Mutating a nanobody against a PDZ domain-containing protein

The target was a PDZ domain-containing protein from Clupeocephala, possibly just one domain of it: MSKVIQKKNHWTTKVNECAVLKDARGDLNVQLLGGAENGEFAYIGQVNDGVVVYKNGKLTEGALILEVENLPISGLPLYDVQTVIKNCSGPIRLRTVRQGKR

The starting nanobody, numbered sequentially along its chain, was: EVQLQASGGGFVQPGGSLRLSCAASGATFSTYSNGWFRQAPGKEREFVSAIIPLSGDIHYYADSVKGRFTISRDNSKNTVYLQMNSLRAEDTATYYCAWGPPGSLRTNYDYWGQGTQVTVSS

Predicted complex (target, then binder):
């Protein structure tokens, strides 16, 4: 029964919020991965720390994406999520949750 | 040329209902995000609701109207409706319908209709 102490995969349930600015070309400089077409939740891939600009908060690589601009996206294909982001102006609010693991 | 016509506004007591319509000519609305916005005198225009054509239609609402307002459309009439129930004084505003590219949520709307006035007062 010693494995109970390693429930790190039960994760913090704390929602993280951030707002990310697009660059002049309209890119967030944040990789998005997963999506319903891959049988996965959408999640944050590579974050280009030298280029990405935040209005507030920050993104963590590997975090699951819950919402984009208050739109729940967990059941959407990644290309829909990308389409929404493409058509947002101004800072883009993301709600994410980091799995509480290594 | 796309033309949008908003209608259905009026005077109503608190707790009442109204249904707004946005009719379009010059293009098929099903290829656009179809949004409703409102503006009260002296305040910034604010987003109310939209139908967003992604891999399926997404019905999207501002928190302030969720549960009270319902957006819908009638393809045969090229018309989008906003059913407004449980109206409150704070819903008093000029309501505008607008169209934007697929995936537009609260922003990025290119075509705007003339507004229709909604007044909620005792």
């Amino acid at each position: 029964m010693s494995k109970v102490i390693q429930k790190k995969n039960h994760w913090t349930t704390k929602v993280n919020e951030c707002a990310v600015l697009k660059d002049a070309r309209g890119d967030l400089n944040v990789q998005l991965l997963g999506g319903a077409e891959n049988g996965e939740f959408a999640y944050i891939g590579q974050v280009n720390d030298g280029v990405v600009v935040y209005k507030n908060g920050k993104l963590t690589e590997g975090a699951l994406i819950l919402e984009v601009e208050n739109l729940p996206i967990s059941g959407l294909p990644l290309y829909d999520v990308q389409t929404v982001i493409k058509n947002c102006s101004g800072p883009i609010r993301l709600r994410t949750v980091r799995q509480g693991k290594r | 040329e796309v033309q949008l016509q908003a209608s259905g506004g009026g005077f109503v007591q608190p707790g009442g209902s109204l249904r707004l319509s946005c009719a379009a000519s010059g293009a098929t609305f099903s290829t656009y995000s179809n949004g409703w916005f409102r503006q009260a005198p002296g305040k910034e225009r604010e987003f109310v609701s939209a139908i967003i054509p992604l891999s399926g239609d997404i019905h999207y609402y501002a928190d302030s109207v969720k549960g009270r307002f319902t957006i819908s459309r009638d393809n045969s009439k090229n018309t989008v409706y906003l059913q407004m129930n449980s109206l409150r004084a704070e819903d008093t505003a000029t309501y505008y319908c607008a169209w934007g590219p697929p995936g537009s949520l609260r922003t990025n709307y290119d075509y705007w209709g003339q507004g229709t006035q909604v007044t909620v007062s005792s």

All structures and binding effects here were predicted rather than measured, and they may be mistaken.

The first variant put tyrosine in place of the nanobody's Leu54, asparagine in place of Ser55 and phenylalanine in place of Gly103. In CDR2, Leu54 had rested against the target's Asp80 and Thr83, while Ser55 hydrogen-bonded to its Tyr79 and Asp80. Gly103, in CDR3, had grazed the target's Thr83, Val84 and Asn87. The combination was predicted to be strongly deleterious, and no reliable pose emerged. All three residues grew while facing a helical stretch of the target, so crowding was a plausible cause.

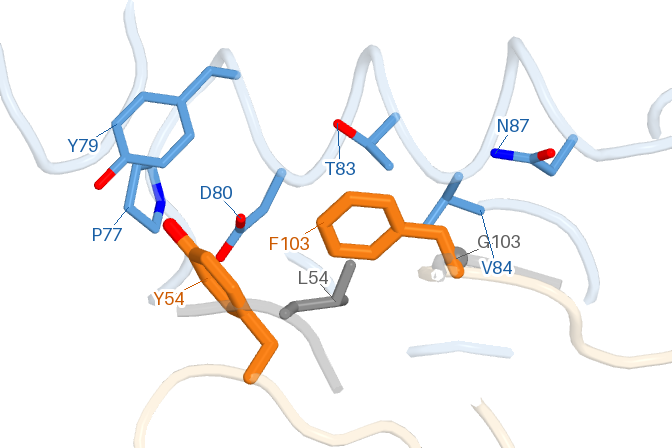
Phe103 and Tyr54 overlaid on the earlier pose near the target's Asp80, Thr83 and Val84, with old side chains gray, new ones orange and target residues blue. Here and below, any dashes link polar atoms that lie close in one sampled model; some don't hold up in repeat predictions, and the text doesn't count them.

Next came threonine in place of Pro102 and tyrosine in place of Leu105, both in CDR3. The proline's backbone had hydrogen-bonded to the target's Asn87, and the leucine had lain against its Leu71 and Val84. This variant badly underperformed in silico and could not be placed with confidence. A large, polar-tipped ring may have fitted poorly between those greasy target residues, though losing the proline could also have mattered.

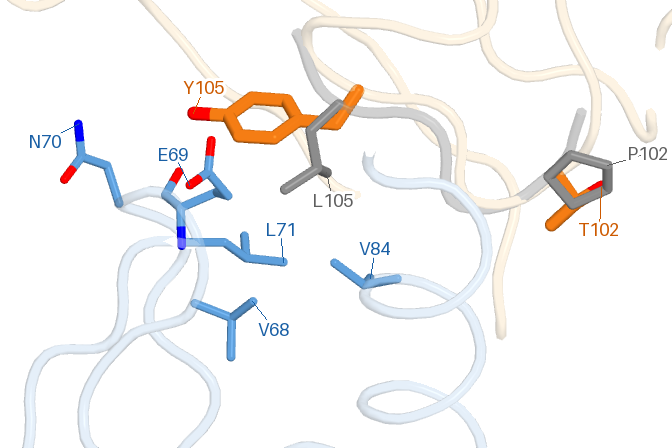
Tyr105 and Thr102 overlaid on the earlier pose, with the target's Glu69, Leu71 and Val84.

The third variant had threonine in place of Asn34, a CDR1 residue without lasting target contact, and glycine in place of Thr107, which had hydrogen-bonded to the target's Ser89 and its backbone. The predicted effect was neutral, so the starting sequence remained the working design. Neither new residue held a contact, and the nanobody's Asn108 lost its bond to the backbone of the target's Asn87. These polar contacts appeared dispensable, unless Thr34 compensated for them.

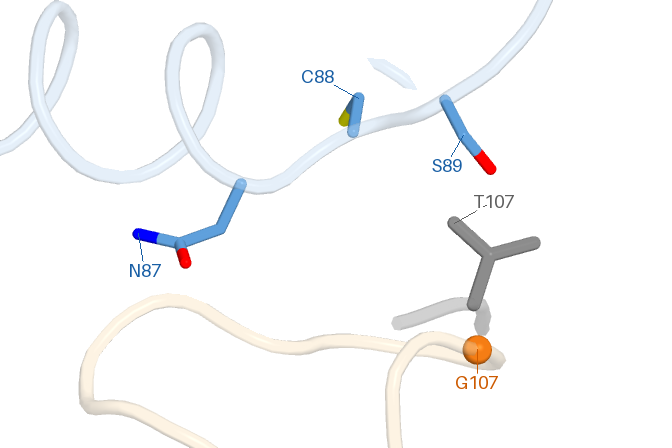
Glycine in place of Thr107, beside the target's Asn87, Cys88 and Ser89.

Threonine in place of Pro102 was then paired with histidine in place of Asn108. Both original residues had hydrogen-bonded to the target's Asn87. By the score this was a tie, and the pair was not kept. Thr102 preserved the backbone bond, and His108 still bonded to Asn87, though no longer to its backbone. This tolerance of Thr102 made Tyr105 the likelier culprit in the second variant.

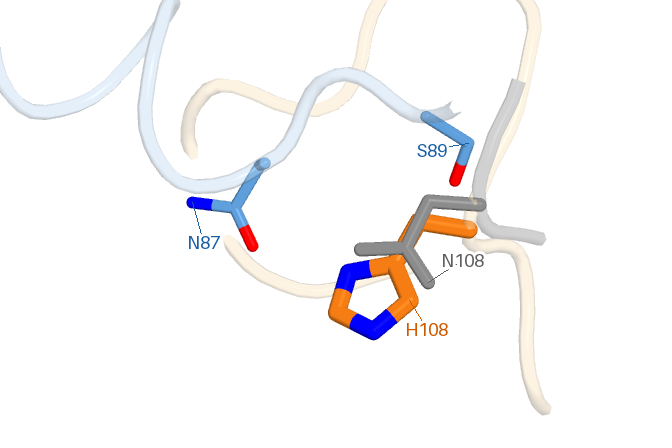
Histidine in place of Asn108, near the target's Asn87 and Ser89.

Another variant combined threonine in place of Asn34 with arginine in place of Gly56, in CDR2. Neither old residue had made a persistent contact. The pair was predicted to stabilize the complex and became the working design. Arg56 hydrogen-bonded to the backbone of the target's Gly75, and Ser55 now nestled against the target's Pro77 and Tyr79, although Thr107 lost a bond to Ser89. Arginine's long reach probably helped, but a contribution from Thr34, still out of contact, could not be excluded.

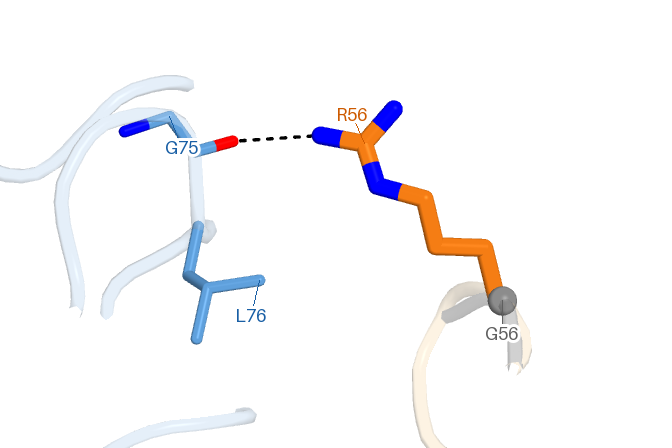
Arginine in place of Gly56, with the target's Gly75 and Leu76.

On this background came tyrosine in place of Leu54, tryptophan in place of Ser55 and glutamate in place of Arg106. Leu54 had leaned on the target's Asp80 and Thr83, Ser55 had bonded to Asp80 beside Pro77 and Tyr79, and Arg106 had formed a salt bridge with the target's Glu69. The result was far inferior by the score, with no dependable pose. Two bulky rings may have overfilled the CDR2 contact, while the charge reversal would have set one acid against another.

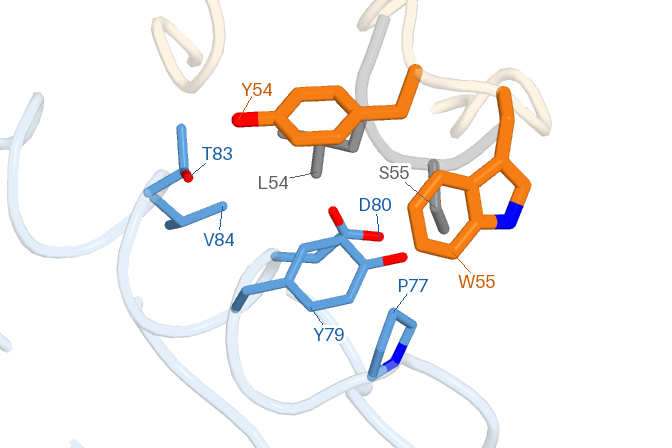
Trp55 and Tyr54 overlaid on the earlier pose, near the target's Pro77, Tyr79, Asp80 and Thr83.

The seventh variant used tyrosine in place of Leu54, valine in place of Ser55 and histidine in place of Asn108. The first two had met the target around Asp80, and Asn108 had bonded to the backbone of its Asn87. The mutations were predicted to destabilize the complex severely, leaving its geometry uncertain. Since His108 had been tolerated earlier, suspicion fell on CDR2, where tyrosine added bulk and valine had no hydroxyl to offer Asp80.

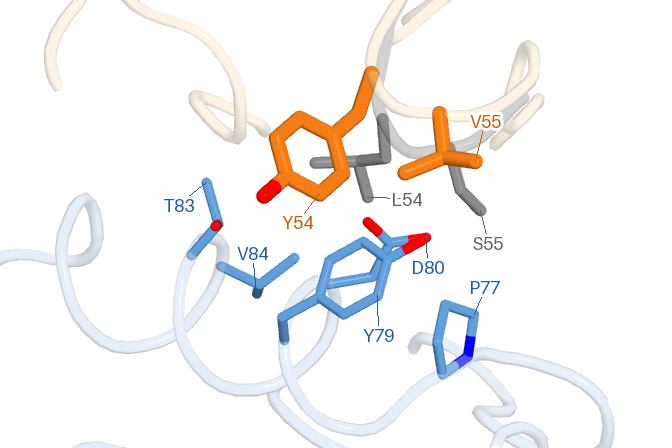
Tyr54 and Val55 overlaid on the earlier pose, facing the target's Tyr79, Asp80 and Thr83.

Glutamine in place of Arg56 was tested with tyrosine in place of Gly103 and serine in place of Leu105. Arg56 had bonded to the target's Gly75 backbone, Gly103 had skimmed the helical surface, and Leu105 had covered the target's Leu71 and Val84. The variant underperformed by a wide margin in silico. The pose shifted: Tyr103 pressed against the target's Glu69, Val84, Asn87 and Cys88, Ser105 bonded to its Asn70 backbone, and Gln56 held nothing. Tyr60, in the nanobody's framework, lost its bond to the Glu69 backbone. The new contacts apparently could not make up for those displaced.

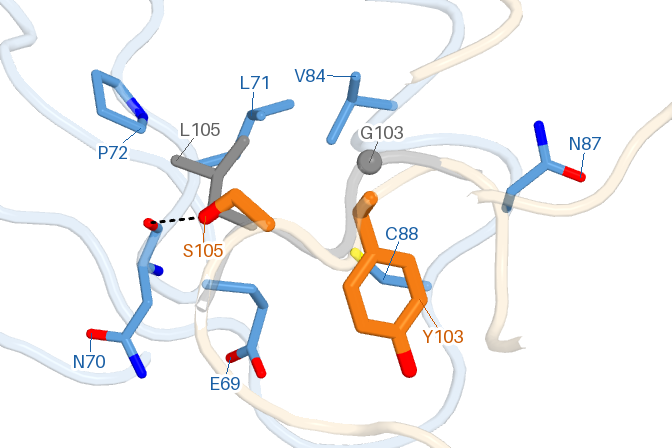
Tyr103 and Ser105 near the target's Glu69, Asn70, Val84 and Asn87, with the earlier binder overlaid on the new pose.

The following variant placed leucine at Ile58 and glutamate at Thr107. The isoleucine had only brushed the target's Leu71 and Leu76, and the threonine by then scarcely reached its Ser89. These mutations were predicted to be beneficial, and both entered the working design. Leu58 settled against both target leucines, perhaps because branching farther from the backbone suited that hydrophobic patch. Glu107 lay along the target's Cys88 and Ser89, hydrogen-bonding to the serine and its backbone. Either mutation could have supplied the gain.

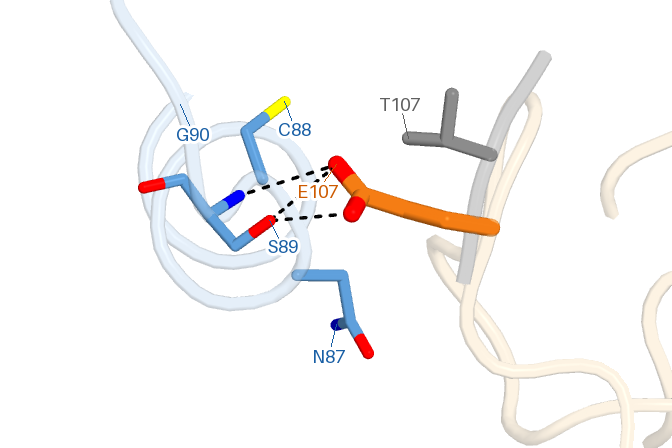
Glutamate in place of Thr107, alongside the target's Cys88, Ser89 and Gly90.

Lysine in place of Thr31, in CDR1, then accompanied glutamate in place of Asp110, in CDR3. Neither original residue had engaged the target consistently. Predicted stability was essentially unchanged, and the working design stayed as it was. The replacements made no lasting contacts either, which probably explained the indifference.

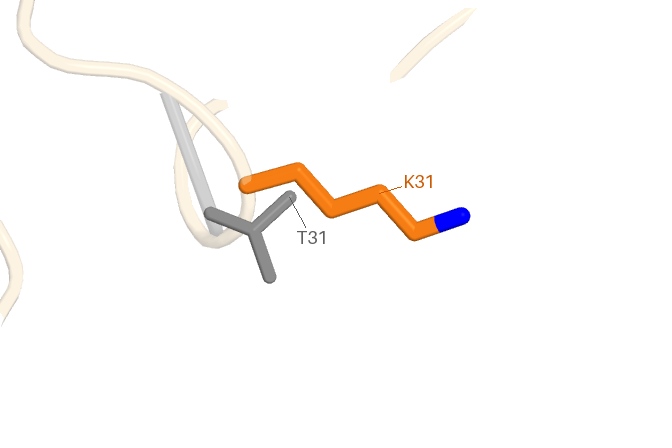
Lysine in place of Thr31, with no target residue near enough to show.

Three neighboring CDR3 residues changed next, with tyrosine in place of Ser104, tryptophan in place of Leu105 and tyrosine in place of Arg106. Ser104 had lightly touched the target's Asn87, and Leu105 had sat on its Val84. Arg106 had paired with the target's Glu69, though near its like-charged Arg93. The trio was predicted to be highly deleterious, and no convincing pose was found. Consecutive aromatic rings may have been too much for this surface, and the salt bridge was no longer possible.

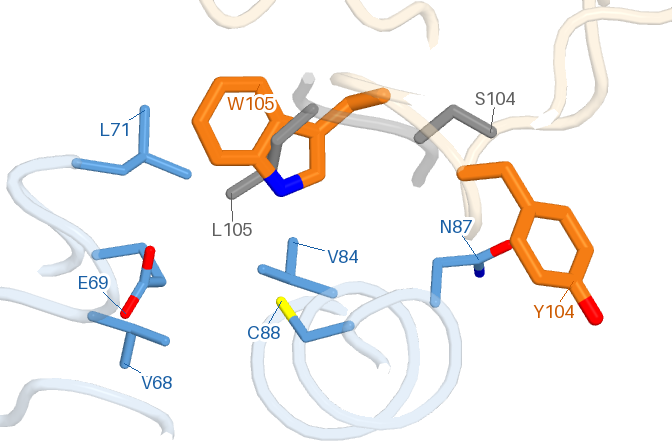
Trp105 and Tyr104 overlaid on the earlier pose, near the target's Glu69, Leu71, Val84 and Asn87.

The twelfth variant carried aspartate in place of Thr28, alanine in place of Phe29 and threonine in place of Ser33. None of these CDR1 residues had maintained contact with the target. It outperformed the working design in silico and replaced it. The new residues also stayed out of contact, while Tyr60 stopped packing against the target's Glu69 and Glu107 against its Cys88. The contacts did not explain the gain.

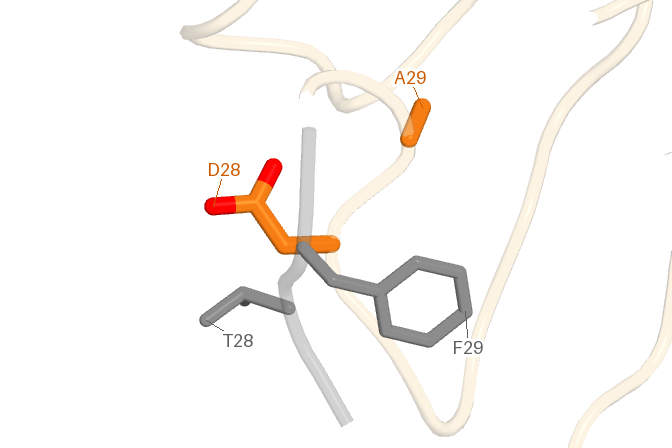
Aspartate in place of Thr28 and alanine in place of Phe29, with no target residue near enough to show.

Glutamine in place of Ser55 was then joined by phenylalanine in place of Leu105. Ser55 had touched the target's Pro77 and bonded to its Asp80 through both side chain and backbone, while Leu105 had rested on the target's Glu69 and Val84. A large destabilization of the complex was predicted. Phe105 reached further, adding the target's Leu71 and Cys88, but Gln55 kept only the backbone bond to Asp80, and Leu54 lost touch with Thr83. Broader packing in CDR3 seemingly could not offset the disturbed CDR2 contact, and the ring may itself have contributed to that disturbance.

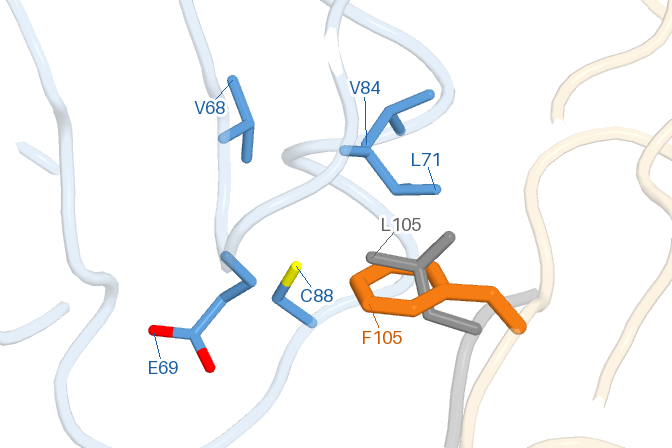
Phenylalanine in place of Leu105, among the target's Glu69, Leu71, Val84 and Cys88.

A CDR2 variant introduced lysine in place of Leu54, histidine in place of Arg56 and tyrosine in place of Leu58. Leu54 had contacted the target's Asp80 and Thr83, Arg56 now lay against its Leu76, and Leu58 had spanned its Leu71 and Leu76. The score placed this variant far below the working design, and its pose was unresolved. Lysine might have been expected to pair with Asp80, but exchanging both leucines for more polar residues probably sacrificed close packing.

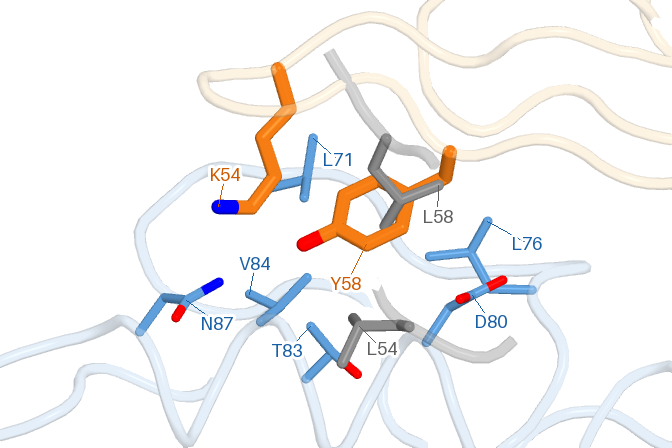
Tyr58 and Lys54 near the target's Leu71, Leu76, Asp80 and Thr83.

Tyrosine in place of Leu54 was also tried with just glutamate in place of Arg106. The leucine had still rested on the target's Asp80 and Thr83, whereas the arginine now made only glancing contact with its Glu69. The pair was predicted to be very deleterious and yielded no trustworthy pose. Ser55 was intact here, so keeping it was not enough. Crowding by tyrosine or repulsion between the glutamates could have been responsible.

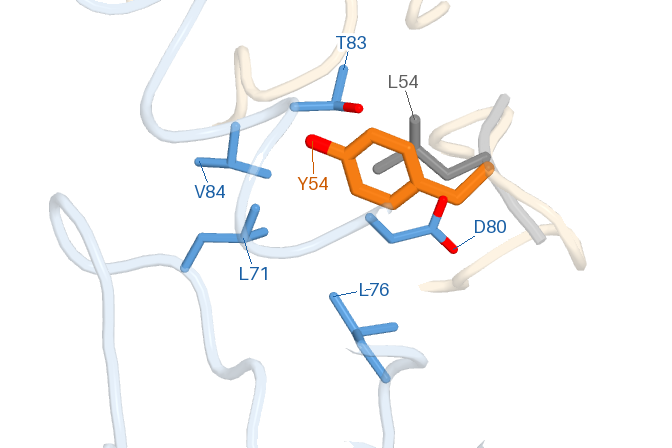
Tyrosine in place of Leu54, near the target's Leu76, Asp80, Thr83 and Val84.

Leucine in place of Ser55 was combined with isoleucine in place of Leu105. The serine had bonded to the target's Asp80 beside Pro77, and the leucine had contacted its Glu69 and Val84. In silico, the variant underperformed heavily. Leu55 retained Pro77 and the backbone bond but could not bond to Asp80 through its side chain, and Ile105 touched the target's Leu71 instead of the old partners. Leu54 lost Thr83, Leu58 lost Leu76, and Tyr60 lost its bond to the Glu69 backbone, suggesting that modest changes in shape had unsettled the wider interface.

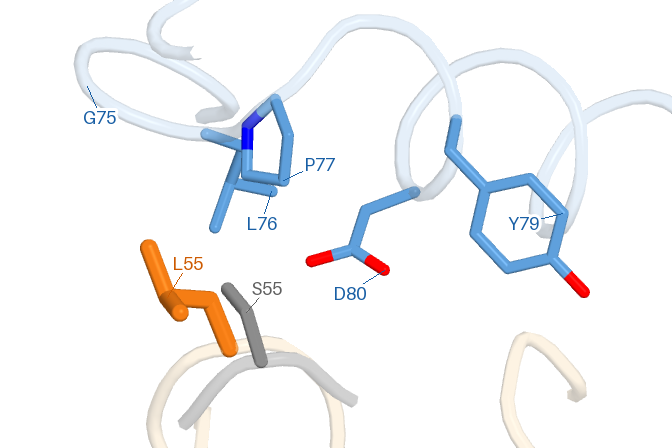
Leucine in place of Ser55, beside the target's Pro77, Tyr79 and Asp80.

The best design was therefore the twelfth variant, carrying Asp28, Ala29, Thr33, Thr34, Arg56, Leu58 and Glu107. It was far superior to the start by the score, with a confidently predicted interface: EVQLQASGGGFVQPGGSLRLSCAASGADASTYTTGWFRQAPGKEREFVSAIIPLSRDLHYYADSVKGRFTISRDNSKNTVYLQMNSLRAEDTATYYCAWGPPGSLRENYDYWGQGTQVTVSS

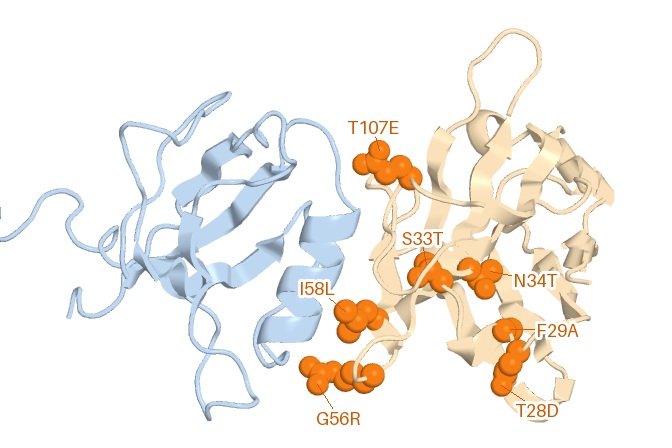
The final complex, with the target pale blue, the nanobody pale orange and side chains differing from the start as orange spheres.

For this target, the predictions favored leucines at nanobody positions 54, 58 and 105, covering the target's Asp80 and Thr83, Leu71 and Leu76, and Glu69 and Val84, respectively. They favored a small hydrogen-bonding serine at 55 against the target's Asp80, and long side chains at 56 and 107: arginine near the target's Gly75 and Leu76, and glutamate at its Ser89. The framework's Tyr60, never mutated, completed the interface by bonding to the target's Glu69 backbone and resting on its Leu71.

The predictions disfavored every variant that replaced Leu54, Ser55, Gly103, Leu105 or Arg106, although none of these was changed alone. Aromatic bulk at those positions and an acid facing the target's Glu69 looked like the things to avoid, while positions 102 and 108 and much of the sampled CDR1 appeared more forgiving.